User: The target is an ASCH domain-containing protein from a Candidatus Bathyarchaeota archaeon: MPLFMVKKEAFDSCRFGKRDVDLRAVKPQWKNSKVGDIATIQCGRNLLRKRITKVHRGSLARIFKDVNYKRIFPEASTVFEAVRATRELYPDADEFMAFELEDII

The starting binder is a nanobody: QVQLVESGGGLVQAGGSLRLSCAASGRISDDWAIGWFRQAPGKEREFVAVVALFLDGTDYAHSVKGRFTISRDNAKNTVYLQMNSLKPEDTAVYYCAVLPFTFYKDNVRYWGQGTQVTVSS

Structure prediction before any mutation:
Amino acid sequence: MPLFMVKKEAFDSCRFGKRDVDLRAVKPQWKNSKVGDIATIQCGRNLLRKRITKVHRGSLARIFKDVNYKRIFPEASTVFEAVRATRELYPDADEFMAFELEDII
Amino acid sequence: QVQLVESGGGLVQAGGSLRLSCAASGRISDDWAIGWFRQAPGKEREFVAVVALFLDGTDYAHSVKGRFTISRDNAKNTVYLQMNSLKPEDTAVYYCAVLPFTFYKDNVRYWGQGTQVTVSS
């Protein structure tokens, strides 16, 4: 069950449904996460639980071709702003995963 | 191998307009972008505008935003830079460039030879 630690703005965006995709550089702690898994979104002591409905893996270019960048970075006005935000988090990564998330009912 | 040929430069009065073209030949990866850079005499080459090739997306230097528009015609493998409300400080050699989408400002793969734009008072 993957754990996605995020900053407050990303947590709130996820809580209110504006951010429903989580983007990560490929790492051992989530590389085997699959459709149907329950992911935890965490900011400090605050938790949200979401179901993974789709997994994308590839270059950042491939991810943004398949996934609208605003679902990951709702504040970005262009895809190039989303690229810059990603590079601030992962300056050297060349392979990424994007996890589409839905509320657990 | 990619070749880039710029055209459309010239002399124009301040407040005028020019349209630059960049014709690309050869194979360009669909996860790349095409952009424009410029270099004024005695200055470093600077970013102007970029358009992604595989999805809708553009970006602009702050100094040209609202005045310049980048566009592409995929059928002709051509990228255009529409330059409006030109100022003397826009005077430079304008270069077309091919670069990776994720590092579009940091890692130009191919440069054109450049086209001169001169804006007179």
């Amino acid at each position: 069950m993957p754990l996605f630690m995020v900053k407050k703005e990303a947590f709130d965006s996820c809580r209110f449904g504006k951010r429903d995709v989580d983007l990560r550089a490929v790492k051992p702690q989530w590389k085997n996460s699959k459709v149907g898994d329950i992911a935890t979104i965490q900011c400090g002591r605050n938790l949200l639980r979401k179901r993974i409905t789709k997994v994308h893996r590839g270059s950042l270019a491939r991810i943004f071709k398949d996934v609208n960048y605003k679902r990951i970075f709702p504040e970005a006005s262009t895809v190039f702003e989303a690229v810059r935000a990603t590079r601030e988090l992962y300056p050297d990564a060349d392979e990424f995963m994007a996890f589409e998330l839905e509320d657990i009912i | 191998q990619v070749q880039l040929v710029e055209s459309g430069g010239g002399l124009v009065q301040a407040g005028g307009s020019l349209r630059l073209s960049c014709a690309a030949s050869g194979r360009i990866s669909d996860d790349w972008a095409i952009g424009w850079f410029r270099q004024a005499p005695g200055k470093e080459r600077e970013f102007v505008a970029v358009v992604a090739l595989f999805l809708d997306g553009t970006d602009y230097a702050h100094s040209v935003k609202g005045r310049f528009t980048i566009s592409r015609d995929n059928a002709k493998n051509t990228v255009y830079l529409q330059m409006n409300s030109l100022k003397p400080e826009d005077t430079a050699v304008y270069y077309c460039a091919v670069l990776p989408f994720t590092f579009y400002k940091d890692n130009v793969r191919y440069w054109g030879q450049g086209t001169q734009v001169t804006v007179s008072s």

Where do they meet?

Model: On a largely helical target patch, with hydrophobic L60, A61, F64, V79, F80 and V83 alongside S59 and the basic R62, K65, R84 and R87. All structures and binding effects here are computed, not measured. Numbering is sequential along each chain, not an antibody scheme. Mutations are in the binder, and each variant is compared with the best design so far, the reference.

User: Does L55F with F103S leave the predicted affinity intact?

Model: No, it drops. In the reference, CDR2's L55 rests against target F64, K65 and V79, and CDR3's F103 against target R87. The variant has no reliable pose, so crowding by phenylalanine and lost packing with serine are only possibilities.

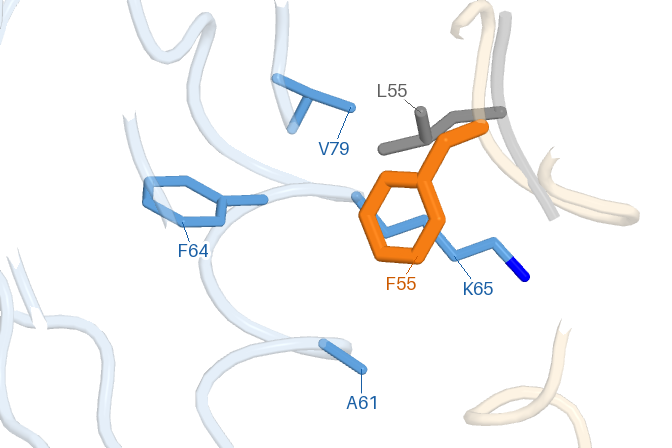
L55F on the earlier design's pose, with the old side chain gray, the new orange, and target A61, F64, K65 and V79 blue. These views use one predicted model apiece and draw its polar contacts as dashes; a bond that most other predictions lack is treated as absent in the text.

User: Tighter or looser predicted binding after G57I and F101L?

Model: Much looser, with no dependable pose. G57 in CDR2 only grazes target V79 and F80, while F101 in CDR3 spans target A61, F64, V79, F80 and V83. Replacing glycine may strain the loop, but the two effects cannot be separated.

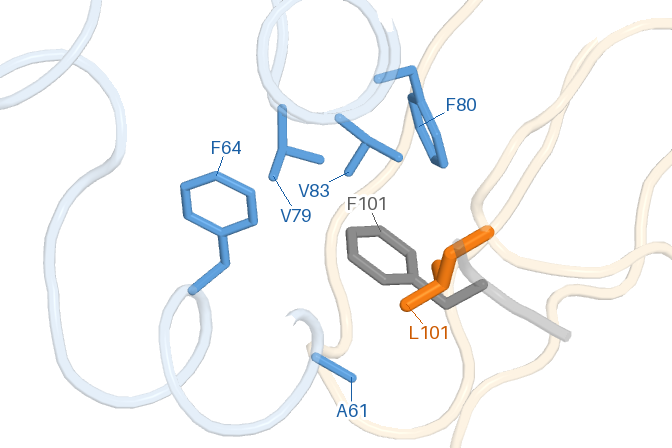
F101L beside target A61, F64, V79, F80 and V83.

User: What is the net predicted effect of G57L with T102Y?

Model: A large loss, again without a trustworthy pose. Both mutations add bulk, one at the glycine and one where CDR3's T102 meets target L60, so either may lack room.

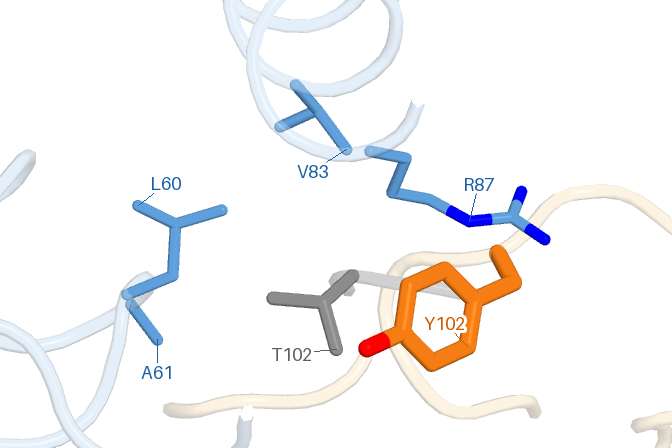
T102Y on the earlier design's pose, near target L60, A61, V83 and R87.

User: Is the T58I, D59Y variant expected to bind more tightly or more loosely?

Model: Far more loosely. In CDR2, T58 skims target T78 and F80, while D59 lies against F80 and forms a salt bridge with target R84. Tyrosine cannot supply that charge, though the new pose is too uncertain to confirm a cause.

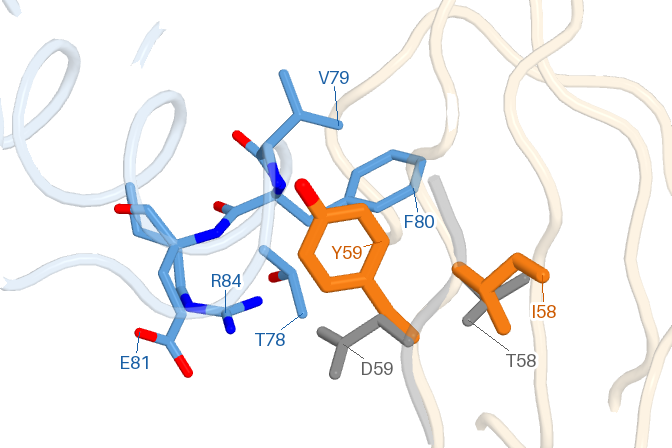
T58I and D59Y on the earlier design's pose, near target T78, F80 and R84.

User: Does the L55I, T102A variant lose or gain predicted affinity?

Model: It gains, and becomes the reference. I55 keeps target F64 and K65 but leaves V79, and A102 still meets target L60. Compact nonpolar side chains may fit more easily, although the contacts do not really explain the gain.

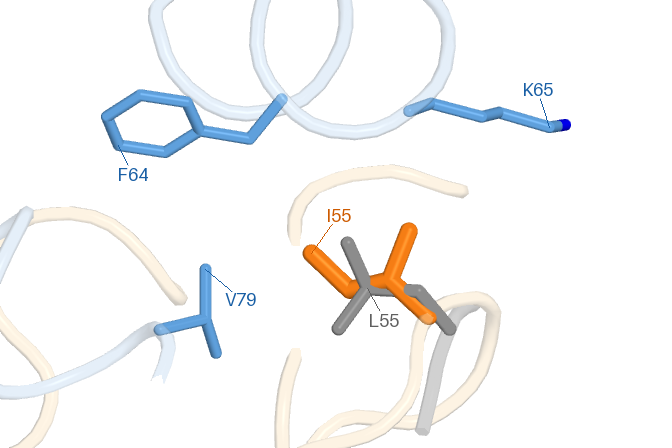
L55I beside target F64, K65 and V79.

User: Do I55P and Y104K disrupt the modelled association?

Model: Yes, severely, and no convincing pose emerges. Proline may distort CDR2 where I55 meets target F64 and K65. CDR3's Y104 touches target F80 and hydrogen-bonds to R84, whereas lysine would bring positive charge toward that arginine.

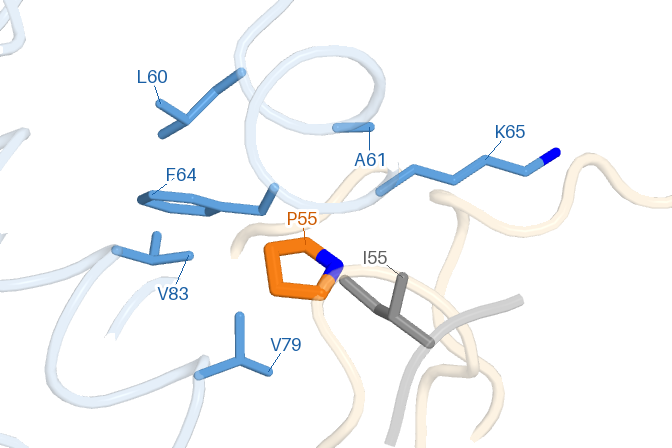
I55P on the earlier design's pose, near target A61, F64, K65 and V79.

User: Does predicted affinity survive G57W and K105D?

Model: No, it falls sharply, with no reliable pose. CDR3's K105 sits near target R84, so aspartate should relieve repulsion. Any benefit may be swamped by putting tryptophan at 57, where the other substitutions also accompany large losses.

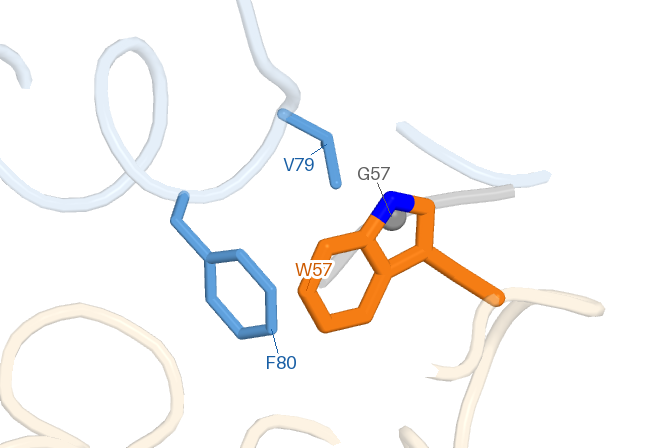
G57W beside target V79 and F80.

User: Tighter or looser in the model after F101L and F103S?

Model: Looser. L101 reaches only target F80 and V83, and S103 gives up target R87 without finding a steady partner. Binder D59 and Y104 also lose their salt bridge and hydrogen bond to target R84. Shrinking both aromatics may remove too much packing.

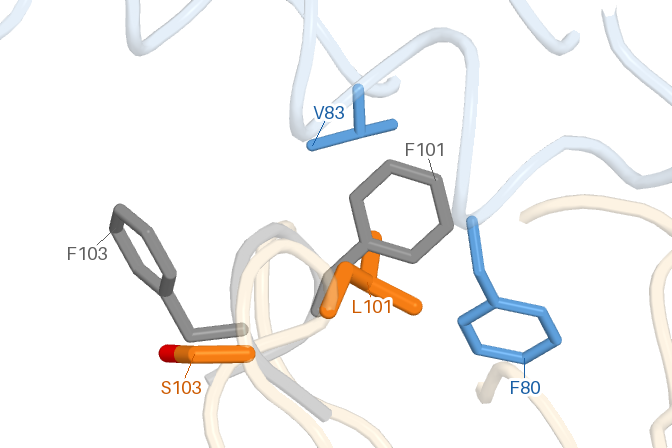
F101L and F103S near target F80 and V83, with the old binder laid onto the new pose.

User: What is the net predicted effect of A102D with F103Q?

Model: Essentially none, so the reference stays. D102 keeps target L60 and adds a salt bridge and a backbone hydrogen bond to target R87, but Q103 only brushes that arginine. New polar contacts may offset lost aromatic packing.

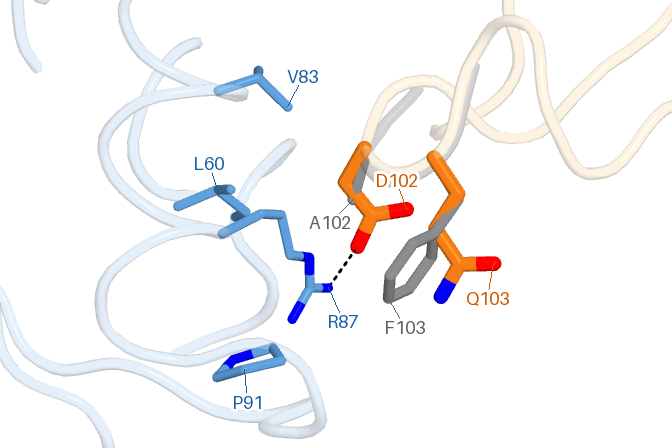
A102D and F103Q beside target L60, V83 and R87.

User: Should the F101L, R109K variant bind more tightly or more loosely?

Model: More tightly, by prediction, and it becomes the reference. L101 again covers just target F80 and V83, and CDR3 position 109 has no steady contact before or after. In CDR2, F54 gains target R62 and a backbone hydrogen bond to K65, and I55 gains target A61.

The D59 salt bridge to target R84 disappears. Binder A102 moves from target L60 to R87, and F103 from R87 to F80 and R84. Leucine may permit this reseating, with its earlier losses reflecting the accompanying mutations, but its effect is never isolated.

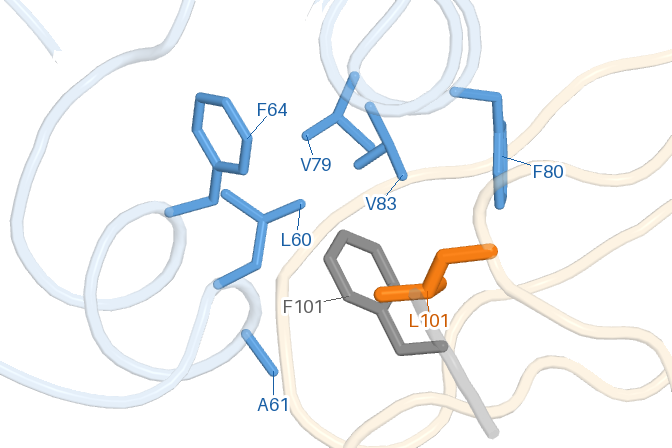
F101L beside target A61, F64, F80 and V83.

User: Is affinity predicted to be lost or gained with G57N and Y104P?

Model: Lost, heavily. N57 nestles against target T78 and V79, hydrogen-bonding to the V79 backbone. But P104 abandons target R84 and merely grazes R87 and P91, and binder F54 loses its hydrogen bond to target K65. Both changes restrict the backbone, which may outweigh the added contacts.

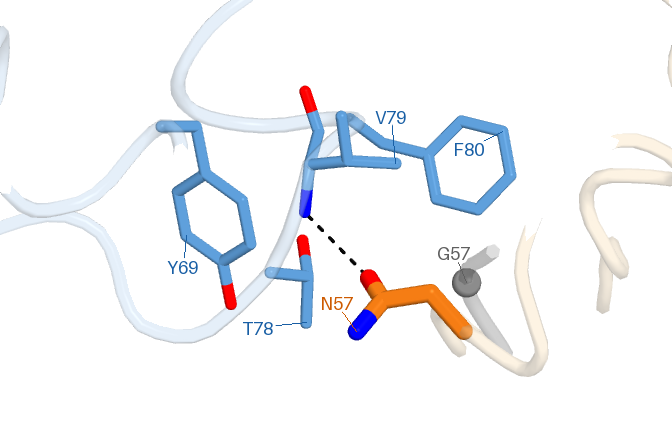
G57N beside target T78, V79 and F80.

User: Do F103S and D106T disrupt the predicted association?

Model: Yes, strongly. F103 lies on target F80 with a backbone hydrogen bond to R84, and serine keeps neither contact. Binder Y104 shifts from target R84 to F80. CDR3 position 106 has no steady contact either way, so the missing ring seems the likelier cause, though lost negative charge could contribute.

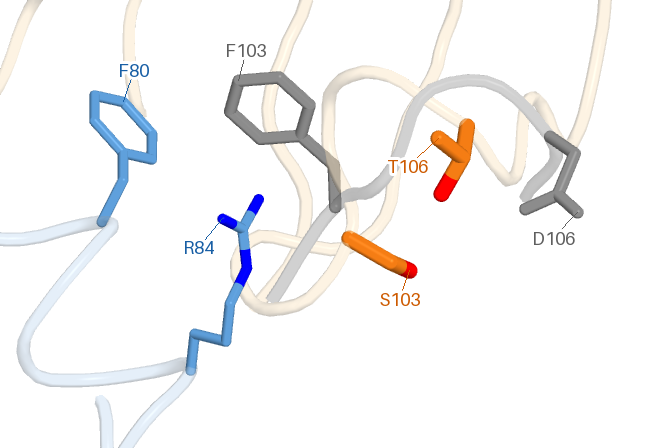
F103S and D106T near target F80 and R84.

User: Do D31R and D59S leave the computed affinity intact?

Model: No, it drops steeply. CDR1's D31 lightly touches target S59 and A61. R31 instead forms a salt bridge with target D94 and a hydrogen bond to the A93 backbone, but presses against the like-charged R87. S59 in the binder keeps target F80 but loses T78, and binder F54 loses target A61, R62 and K65. Repulsion and a displaced CDR2 may both contribute.

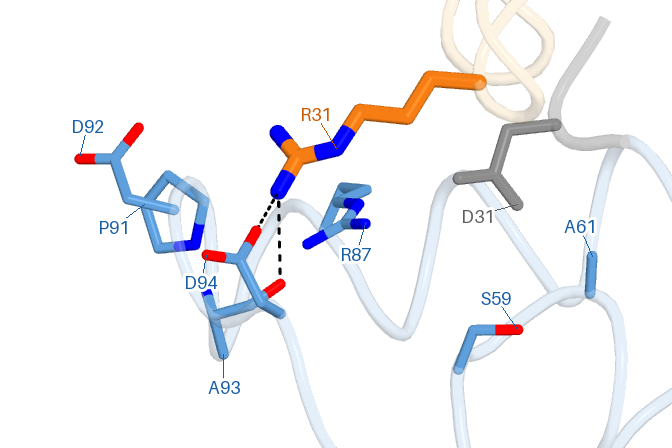
D31R among target S59, A61, R87, A93 and D94.

User: Tighter or looser predicted binding after V51A and D59Y?

Model: Looser. CDR2 position 51 just grazes target F80 either way, and Y59 keeps F80 but loses target T78. Aspartate may suit this basic surface even without a salt bridge, or alanine may support the loop less well.

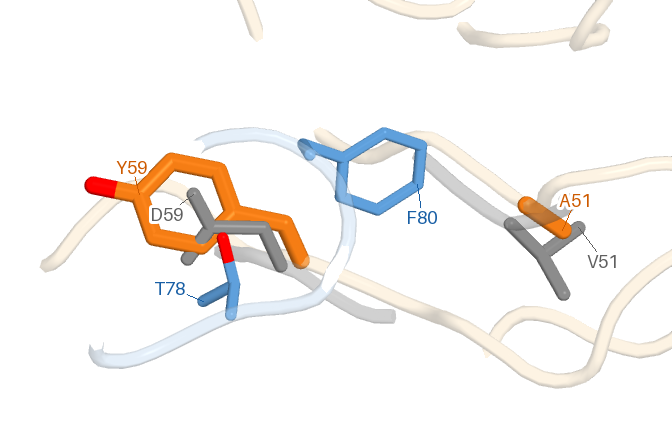
V51A and D59Y near target T78 and F80.

User: What do I55T and A102P do to modelled binding overall?

Model: They bring a net loss. I55 fits against target A61, F64, K65 and V79, while the smaller, polar threonine hardly reaches the last three. P102 loosens the contact with target R87, and binder F54 slides from target R62 and K65 to F64 and V79. Poorer packing in both loops is a plausible cause.

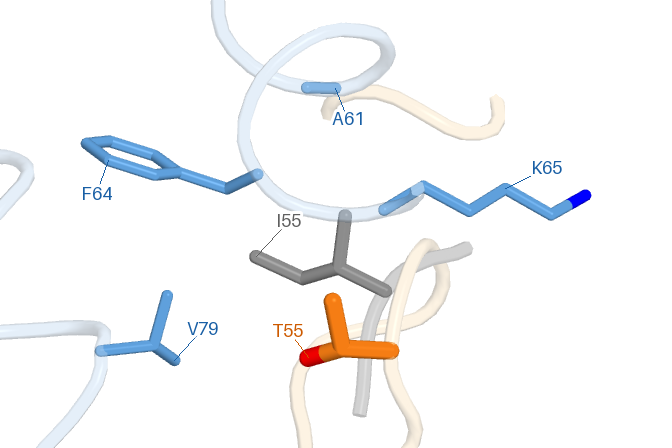
I55T beside target A61, F64, K65 and V79.

User: Is the F103I, Y104N variant predicted to hold on more tightly or more loosely?

Model: More loosely. I103 keeps target F80 but loses the backbone hydrogen bond to R84, and N104 has no lasting contact. Aromatic rings can lie flat against arginine, which may explain the cost of removing both.

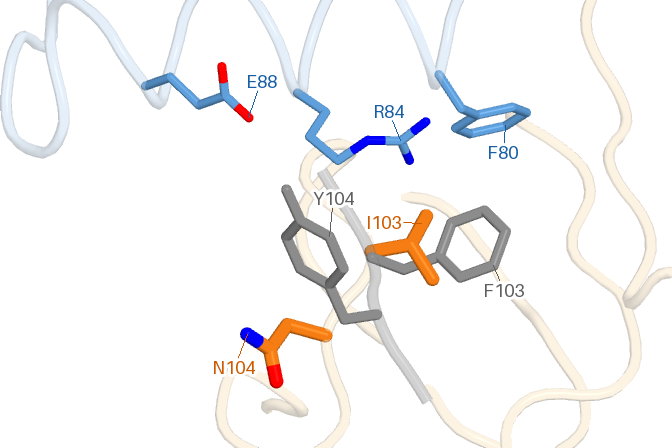
F103I and Y104N near target F80, R84 and E88.

User: Does the D31E, L99V variant lose or gain predicted affinity?

Model: It gains, and becomes the reference. One carbon longer than aspartate, E31 reaches target L60 and V83 and forms a salt bridge with R87. Binder D30 gains a hydrogen bond to target S59 and contact with A61. Binder F103 now rests on target R84 without its hydrogen bond, while Y104 leaves R84. CDR3 position 99 makes no steady contact either way, so glutamate is the likelier contributor, though it is not tested alone.

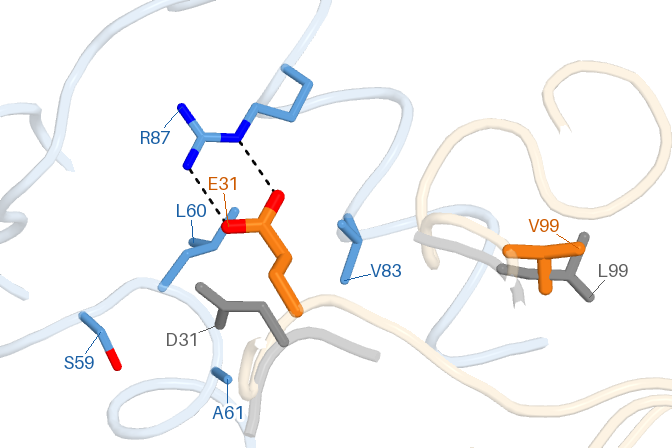
D31E and L99V near target S59, L60, A61, V83 and R87.

User: Do A102Q and F103D disrupt the modelled association?

Model: No, it is about unchanged, and the reference stays. Q102 meets target V83, R84 and R87, as alanine does. D103 loses target R84, and binder E31 loses target V83. Negative charge near the arginines might compensate, but the contacts do not show it.

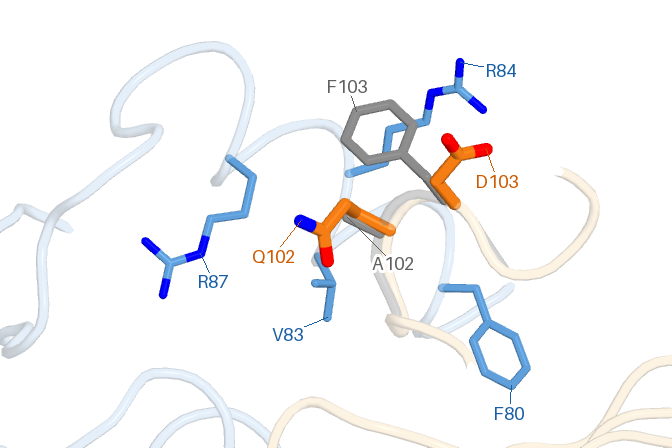
A102Q and F103D near target F80, V83, R84 and R87.

User: Which design is best overall?

Model: The one carrying D31E, L55I, L99V, F101L, T102A and R109K. It is predicted to bind far better than the start, with moderate confidence in its interface: QVQLVESGGGLVQAGGSLRLSCAASGRISDEWAIGWFRQAPGKEREFVAVVALFIDGTDYAHSVKGRFTISRDNAKNTVYLQMNSLKPEDTAVYYCAVVPLAFYKDNVKYWGQGTQVTVSS

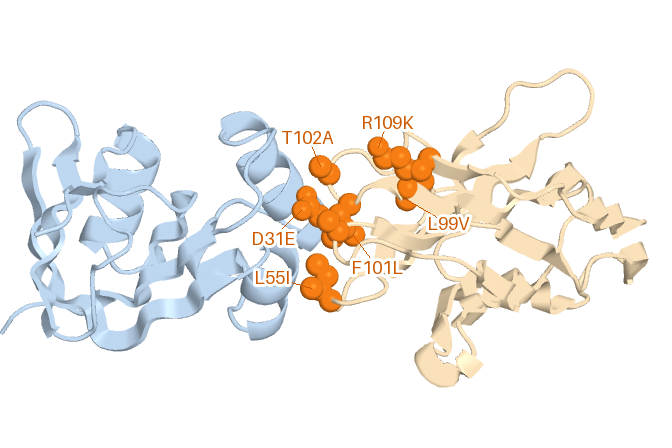
The final complex, with the target pale blue, the binder pale orange, and side chains that differ from the start as orange spheres.

User: What does this target want from a binder?

Model: The predictions favor hydrophobic cover with acidic residues at the rim. Binder V50, A52, D59, L101 and Y104 surround target F80, with L101 also on V83. Binder F54 and I55 cover target A61 and K65, with isoleucine also reaching F64 and V79. In CDR1, D30 hydrogen-bonds to target S59 and E31 pairs with target R87.

Binder position 102 works with alanine and accepts aspartate or glutamine alongside a change at 103. Aromatics at 103 and 104 are the safer choice, although 103 tolerates glutamine or aspartate in those pairings.

The predictions argue against replacing binder G57 or D59, serine at 103, proline at the loop positions tried, and positive charge facing the target's arginines. Because every mutation comes paired with another, these preferences remain inferences.